Substitutions in a minibinder designed against a cold-shock protein

The target is a member of the cold-shock DNA-binding protein family from Alphaproteobacteria, or possibly one domain of that protein.

Target sequence: MHTGNVVWFDTRRGFGFIRPDEGADIFVHRTALERAGLATLQPDQIVFFDVEMRDGAPTATDLTALN

Starting binder sequence: NNEEEEEEEEEEEIRKYLRRFVEAMMKIAEELLKDGDYDEDIREFLKSLIRFLKFLVRNNNFSYSFLKDVLEEMAEDDEEDKEILELIFEEAEN

Predicted complex (target, then binder):
Amino acid sequence: MHTGNVVWFDTRRGFGFIRPDEGADIFVHRTALERAGLATLQPDQIVFFDVEMRDGAPTATDLTALN
Amino acid sequence: NNEEEEEEEEEEEIRKYLRRFVEAMMKIAEELLKDGDYDEDIREFLKSLIRFLKFLVRNNNFSYSFLKDVLEEMAEDDEEDKEILELIFEEAEN
Repeated sequence: MHTGNVVWFDTRRGFGFIRPDEGADIFVHRTALERAGLATLQPDQIVFFDVEMRDGAPTATDLTALN
Repeated sequence: NNEEEEEEEEEEEIRKYLRRFVEAMMKIAEELLKDGDYDEDIREFLKSLIRFLKFLVRNNNFSYSFLKDVLEEMAEDDEEDKEILELIFEEAEN
């Protein structure tokens, strides 16, 4: 489990990035939000997540957002 | 093991090609954002595209299918986004 801040999320295009406390930025897709019951993410929002490699790209899963 | 070494060399060559392709797309997108006379909606699309392409350059382990899937989803609901994306994609191939 990892912690980070949302860099940016494009609600219209359905993707964005999370900057973890350690390491490189992590890709996040709207499907991860849908599974977590979230409509969108806001810049600087604190999130908890796991990282899976999706076709070679580090991708966020099991997303949990703080209010 | 010769088979493992051959697979590693092929994967590395594919990654080099994809990196060069992504870098070309990013350069074209940056030029369009800088010099293009686009409205704010298209400018926001270009900014999102550039951010994604920068992510891929820094994460030099992505596949062509990942690139294509995200690009197609990024533009799927807007014809102007599709047209700009196709332009960038085709220019990067040349």

All structures and binding outcomes described here are computed predictions, not laboratory measurements.

The first variant puts leucine in place of Phe66 and serine in place of Glu73, both in the binder's third helix, and ranks lower than the starting design. Phe66 originally rests against target Phe27, Asp55 and Ala57, while Glu73 hydrogen-bonds to target His29. The smaller side chains may fill this region less well, but the variant has no reliable modelled pose, and neither substitution can be singled out.

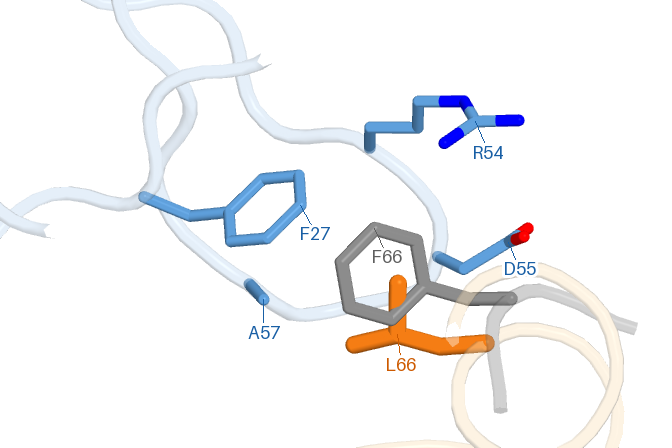
Leucine in place of Phe66, with the old side chain in gray, the new one in orange, and target Phe27, Arg54, Asp55 and Ala57 in blue. In every panel, a dashed line is a polar contact in that particular model; the discussion ignores those that don't recur across predictions.

With aspartate in place of Ser48 and tyrosine in place of Phe55, both in the binder's second helix, predicted binding is greatly reduced. Ser48 hydrogen-bonds to target Asp10, which a new carboxylate could repel. Phe55 lies among target Phe17, Asp25, Phe27, Ala57 and Pro58, where an added hydroxyl may not fit. Either explanation is tentative, since the variant's placement is uncertain.

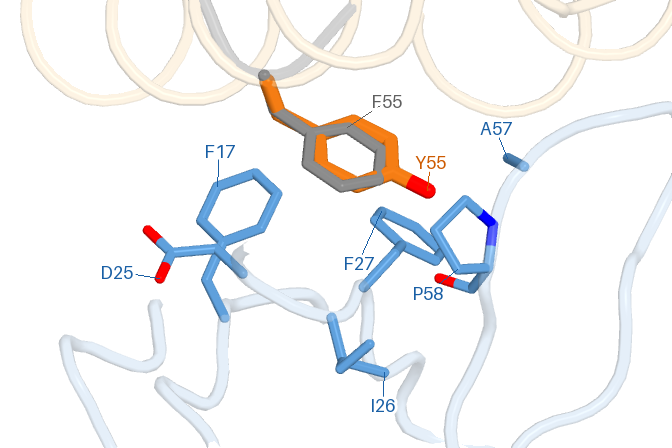
Tyrosine in place of Phe55, laid onto the earlier design's pose, with target Phe17, Asp25, Phe27 and Pro58.

Histidine in place of Met74, in the third helix, ranks far lower. The flexible methionine lies against target Arg13 and Phe15, and a rigid, more polar ring probably suits that spot poorly. No dependable pose emerges to confirm this.

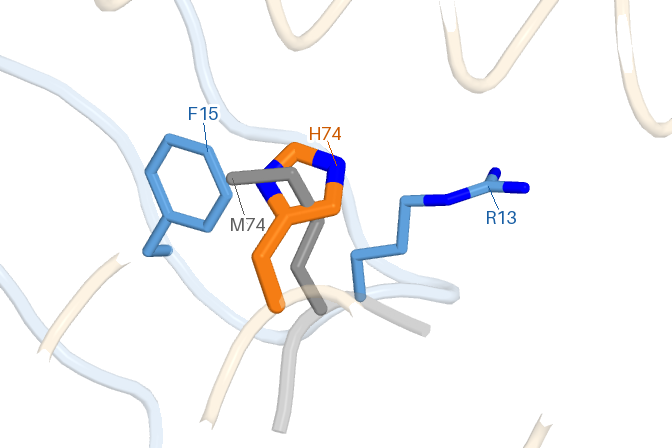
Histidine in place of Met74, with target Arg13 and Phe15.

A variant with histidine in place of Arg51, arginine in place of Glu73 and tryptophan in place of Asp78 ranks lower. The original residues respectively lean on target Trp8, hydrogen-bond to His29 and form a salt bridge with Arg12. Removing acids from a binder that faces several target arginines may be costly, although the pose is unresolved and the three effects cannot be separated.

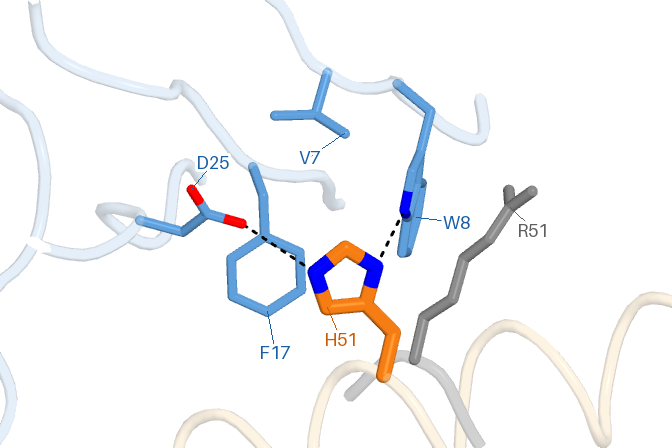
Histidine in place of Arg51, with target Val7, Trp8, Phe17 and Asp25.

Methionine in place of Phe62, in the loop between the second and third helices, leaves predicted binding essentially unchanged. Phenylalanine only grazes target Asp55, Gly56 and Ala57, and methionine only brushes Asp55, so this position seems to contribute little. The starting sequence remains the working design.

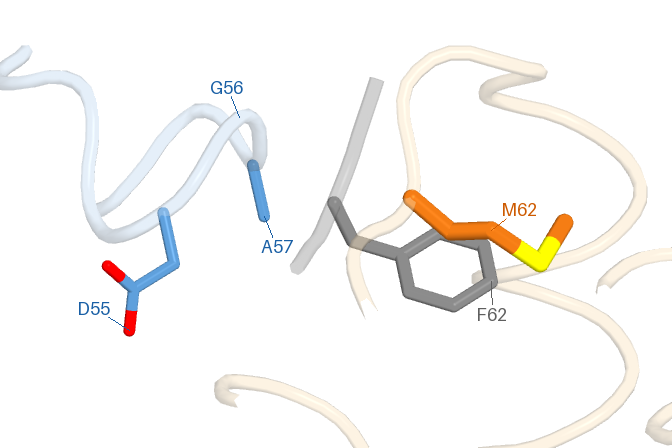
Methionine in place of Phe62, with target Asp55, Gly56 and Ala57.

In the same loop, valine in place of Asn61 ranks higher. Asparagine makes only glancing contact with target Asp55 and Gly56, whereas valine settles against Gly56 and Ala57. A compact nonpolar side chain plausibly matches these small residues better. Elsewhere, binder Glu73 gains a salt bridge with target Arg30. This variant becomes the working design.

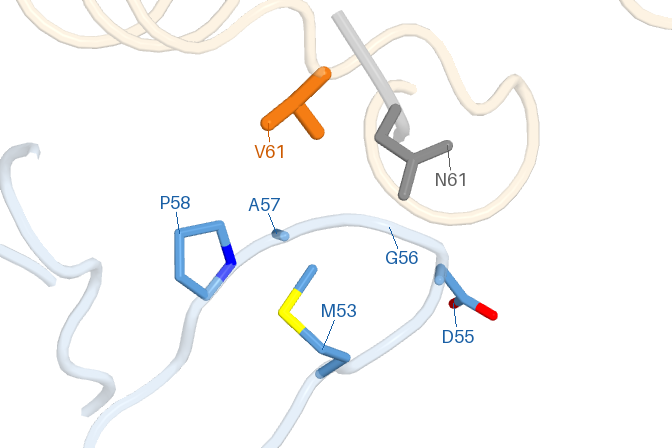
Valine in place of Asn61, with target Asp55, Gly56, Ala57 and Pro58.

Arginine in place of Phe55 sharply reduces predicted binding. In the working design, the phenyl ring contacts target Phe17, Asp25, Phe27 and Pro58. The variant cannot be placed with confidence, but a charged chain is probably a poor replacement for a ring on this largely hydrophobic patch, even with an acid nearby.

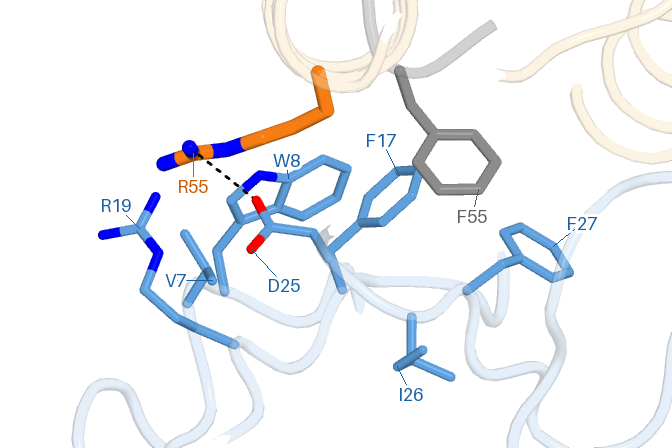
Arginine in place of Phe55, with target Phe17, Arg19, Asp25 and Phe27.

Tryptophan in place of Phe55 improves predicted binding. The indole retains the contacts with target Phe17, Asp25, Phe27 and Pro58, reaches Ala57, and hydrogen-bonds to the backbone of Asp25. It appears to combine broader aromatic coverage with a well-positioned donor. Binder Asp41 also gains a backbone hydrogen bond to target Arg13, while binder Phe66 loses touch with target Asp55. The substitution is carried forward.

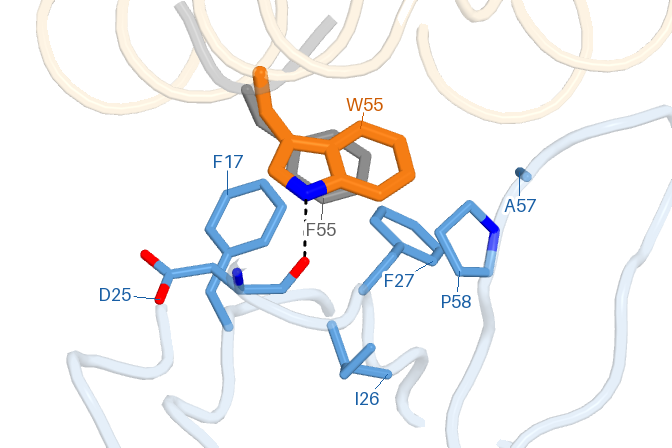
Tryptophan in place of Phe55, with target Phe17, Asp25, Phe27, Ala57 and Pro58.

Methionine in place of Asn59, in the second helix, together with lysine in place of Ser65, in the third, ranks higher. Asn59 hardly reaches target Ala24 and Asp25, while the longer, nonpolar methionine rests on Ala24. Lysine trades the serine's hydrogen bond to target Asp55 for packing against it, bringing a complementary charge. Binder Phe66 and Glu73 also engage target Arg54, through packing and a salt bridge respectively. Either substitution could be responsible, and both enter the working design.

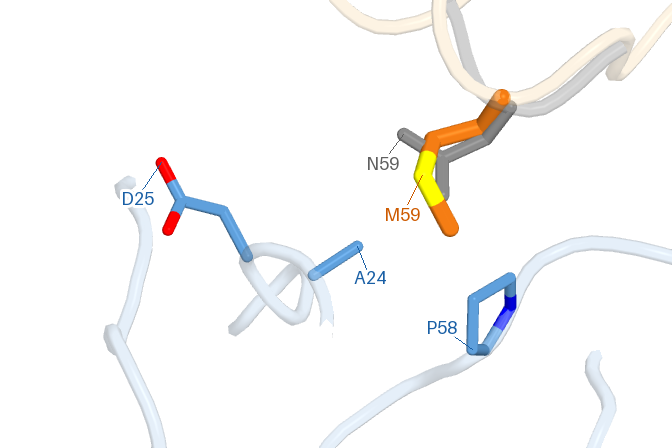
Methionine in place of Asn59, with target Ala24, Asp25 and Pro58.

For arginine in place of Phe66 with glutamate in place of Asp69, the ranking is far lower. Phe66 contacts target Phe27, Arg54 and Ala57. Arginine keeps Phe27, touches Asp55 and hydrogen-bonds to Thr59, but sets a positive charge beside target Arg54, which loses its salt bridge with binder Glu73. Glu69, like the aspartate before it, sits near the like-charged target Asp55. Repulsion and the lost ring at position 66 are plausible causes, though that substitution is not tested alone.

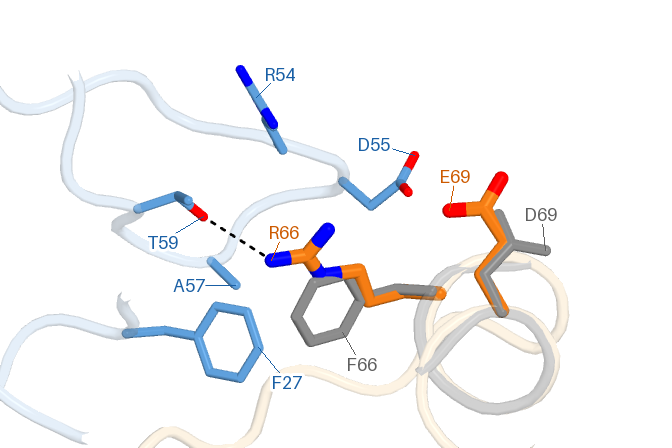
Arginine in place of Phe66 and glutamate in place of Asp69, with target Phe27, Arg54, Asp55 and Thr59.

Predicted binding is reduced by glutamate in place of Met74. The acid forms a salt bridge with target Arg13 but gives up methionine's contact with Phe15. Binder Val70 now touches that ring, while Ser48 loses it, and binder Glu73 loses its packing on target His29 and its bridge to Arg54. Together with the histidine result, this suggests that nonpolar cover for target Phe15 matters more here than an ion pair.

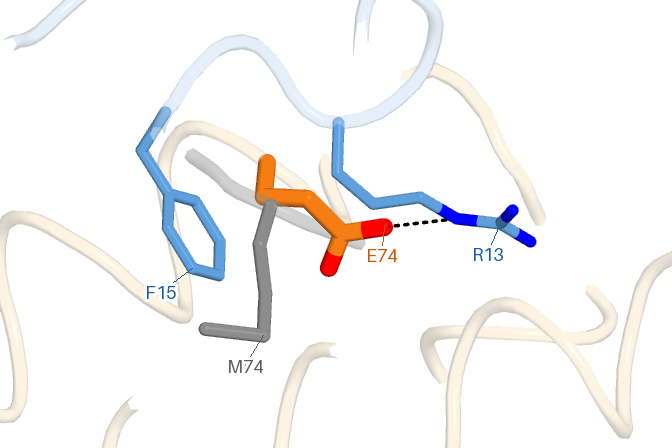
Glutamate in place of Met74, with target Arg13 and Phe15.

Alanine in place of Ser48, combined with leucine in place of Val70, ranks much lower. Serine hydrogen-bonds to target Asp10 and touches Trp8 and Phe15, whereas alanine, lacking the hydroxyl, contacts only Arg13 and Phe15. Leucine meets target Phe27 as valine does, but binder Phe66 and Glu73 both disengage from target Arg54. The missing hydrogen bond, the added bulk or both may explain the drop.

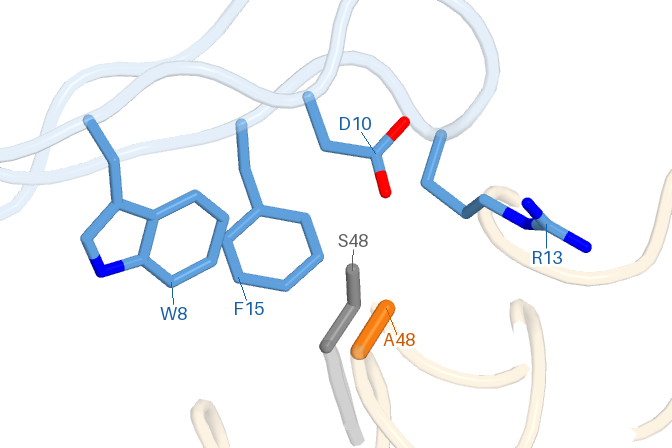
Alanine in place of Ser48, with target Trp8, Asp10, Arg13 and Phe15.

Leucine in place of Phe52, in the second helix, ranks about level with the working design and is not adopted. Both side chains lie against target Phe15 and Phe27, suggesting that hydrophobic bulk suffices here without an aromatic ring. Binder Glu73 stops packing against target His29, at no evident cost.

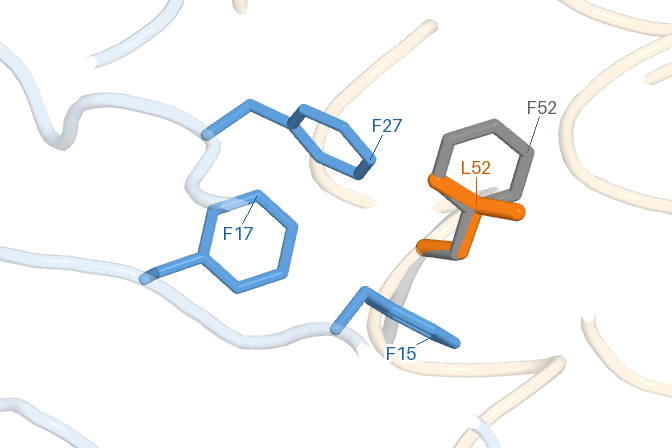
Leucine in place of Phe52, with target Phe15, Phe17 and Phe27.

When leucine in place of Phe52 is joined by asparagine in place of Ser63 and serine in place of Glu73, predicted binding is improved. Leu52 still covers target Phe15 and Phe27, and Asn63 rests on target Asp55 as serine does. Ser73 keeps the hydrogen bond to target His29 but forgoes glutamate's packing there and its salt bridge with Arg54, a residue that binder Phe66 also leaves. These contacts do not account for the gain. Leucine alone is neutral, which points to the other substitutions or to the combination. All three pass into the working design.

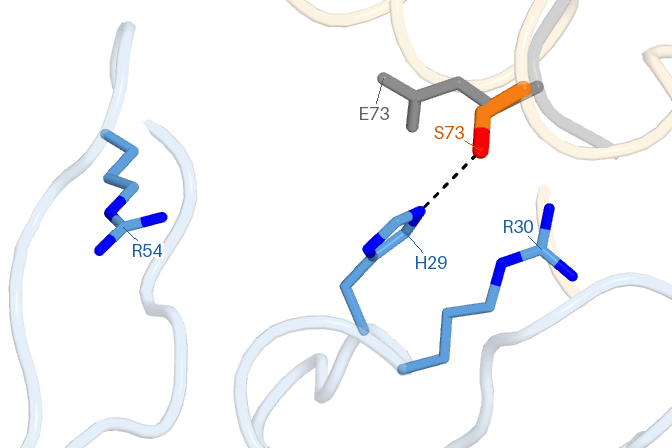
Serine in place of Glu73, with target His29, Arg30 and Arg54.

Glycine in place of Glu3, alanine in place of Lys34 and lysine in place of Glu90 make no appreciable difference to the ranking. These positions, in the binder's first and fourth helices, have no lasting contact with the target before or after. The working design stays as it is.

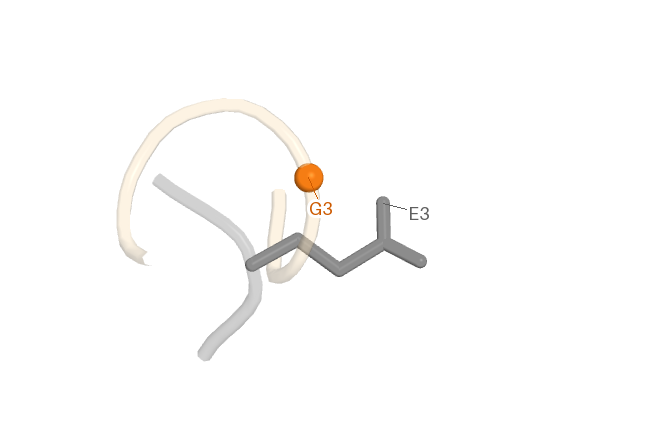
Glycine in place of Glu3, with no target residue near enough to be drawn.

With proline in place of Asn94, predicted binding is effectively unchanged. Neither residue engages the target from the binder's C-terminus, and the substitution is not kept.

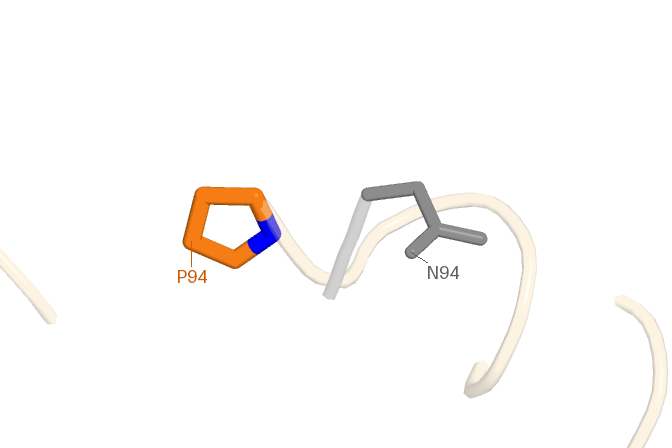
Proline in place of Asn94, with no target residue close enough to show.

A variant carrying lysine in place of Glu23, isoleucine in place of Val57 and serine in place of Glu72 ranks about the same. None of these helical positions contacts the target consistently, with either side chain. Binder Asp41 gains packing against target Arg12 without apparent benefit, and the working design is retained.

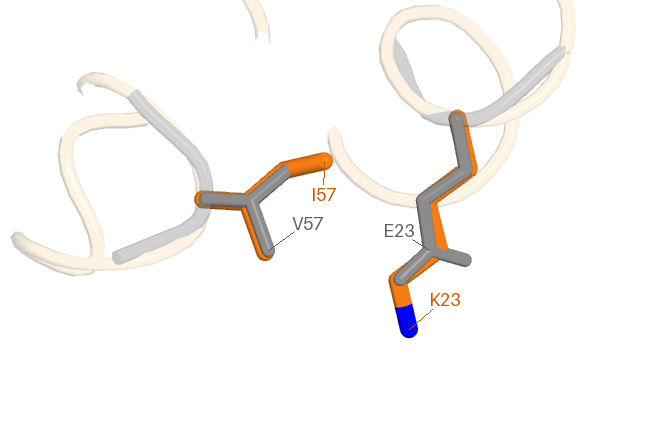
Lysine in place of Glu23 and isoleucine in place of Val57, with no target residue within drawing range.

The best design overall carries Leu52, Trp55, Met59, Val61, Asn63, Lys65 and Ser73. It ranks far higher than the starting design, and its interface is predicted with confidence.

Final binder sequence: NNEEEEEEEEEEEIRKYLRRFVEAMMKIAEELLKDGDYDEDIREFLKSLIRLLKWLVRMNVFNYKFLKDVLESMAEDDEEDKEILELIFEEAEN

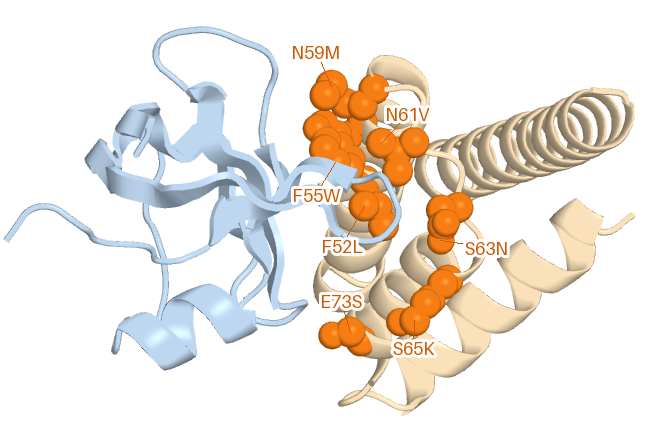
The final complex, with the target in pale blue, the binder in pale orange, and side chains that differ from the start as orange spheres.

The predictions favor a binder that covers the target's strand residues Phe15, Phe17 and Phe27 with hydrophobic side chains. Binder position 55 does best with tryptophan, which also hydrogen-bonds to the target backbone at Asp25. Position 52 accepts leucine or phenylalanine, and Phe66, Val70 and Met74 complete the cover. At the edge, a small nonpolar residue at 61 suits target Gly56 and Ala57, and Met59 with Lys65 is favored as a pair, facing target Ala24 and Asp55.

Around this core, the best modelled interface uses binder serines at 48 and 73 to hydrogen-bond to target Asp10 and His29, and binder aspartates at 41, 77, 78 and 81 to pair with target Arg12, Arg13 and Arg30. The predictions argue against arginine at 55 and histidine or glutamate at 74. Replacing Ser48 or Phe66 also looks unfavorable, although those substitutions appear only in combinations. An added salt bridge is not predicted to make up for lost hydrophobic cover, and the substitutions tried away from the interface offer no computed gain.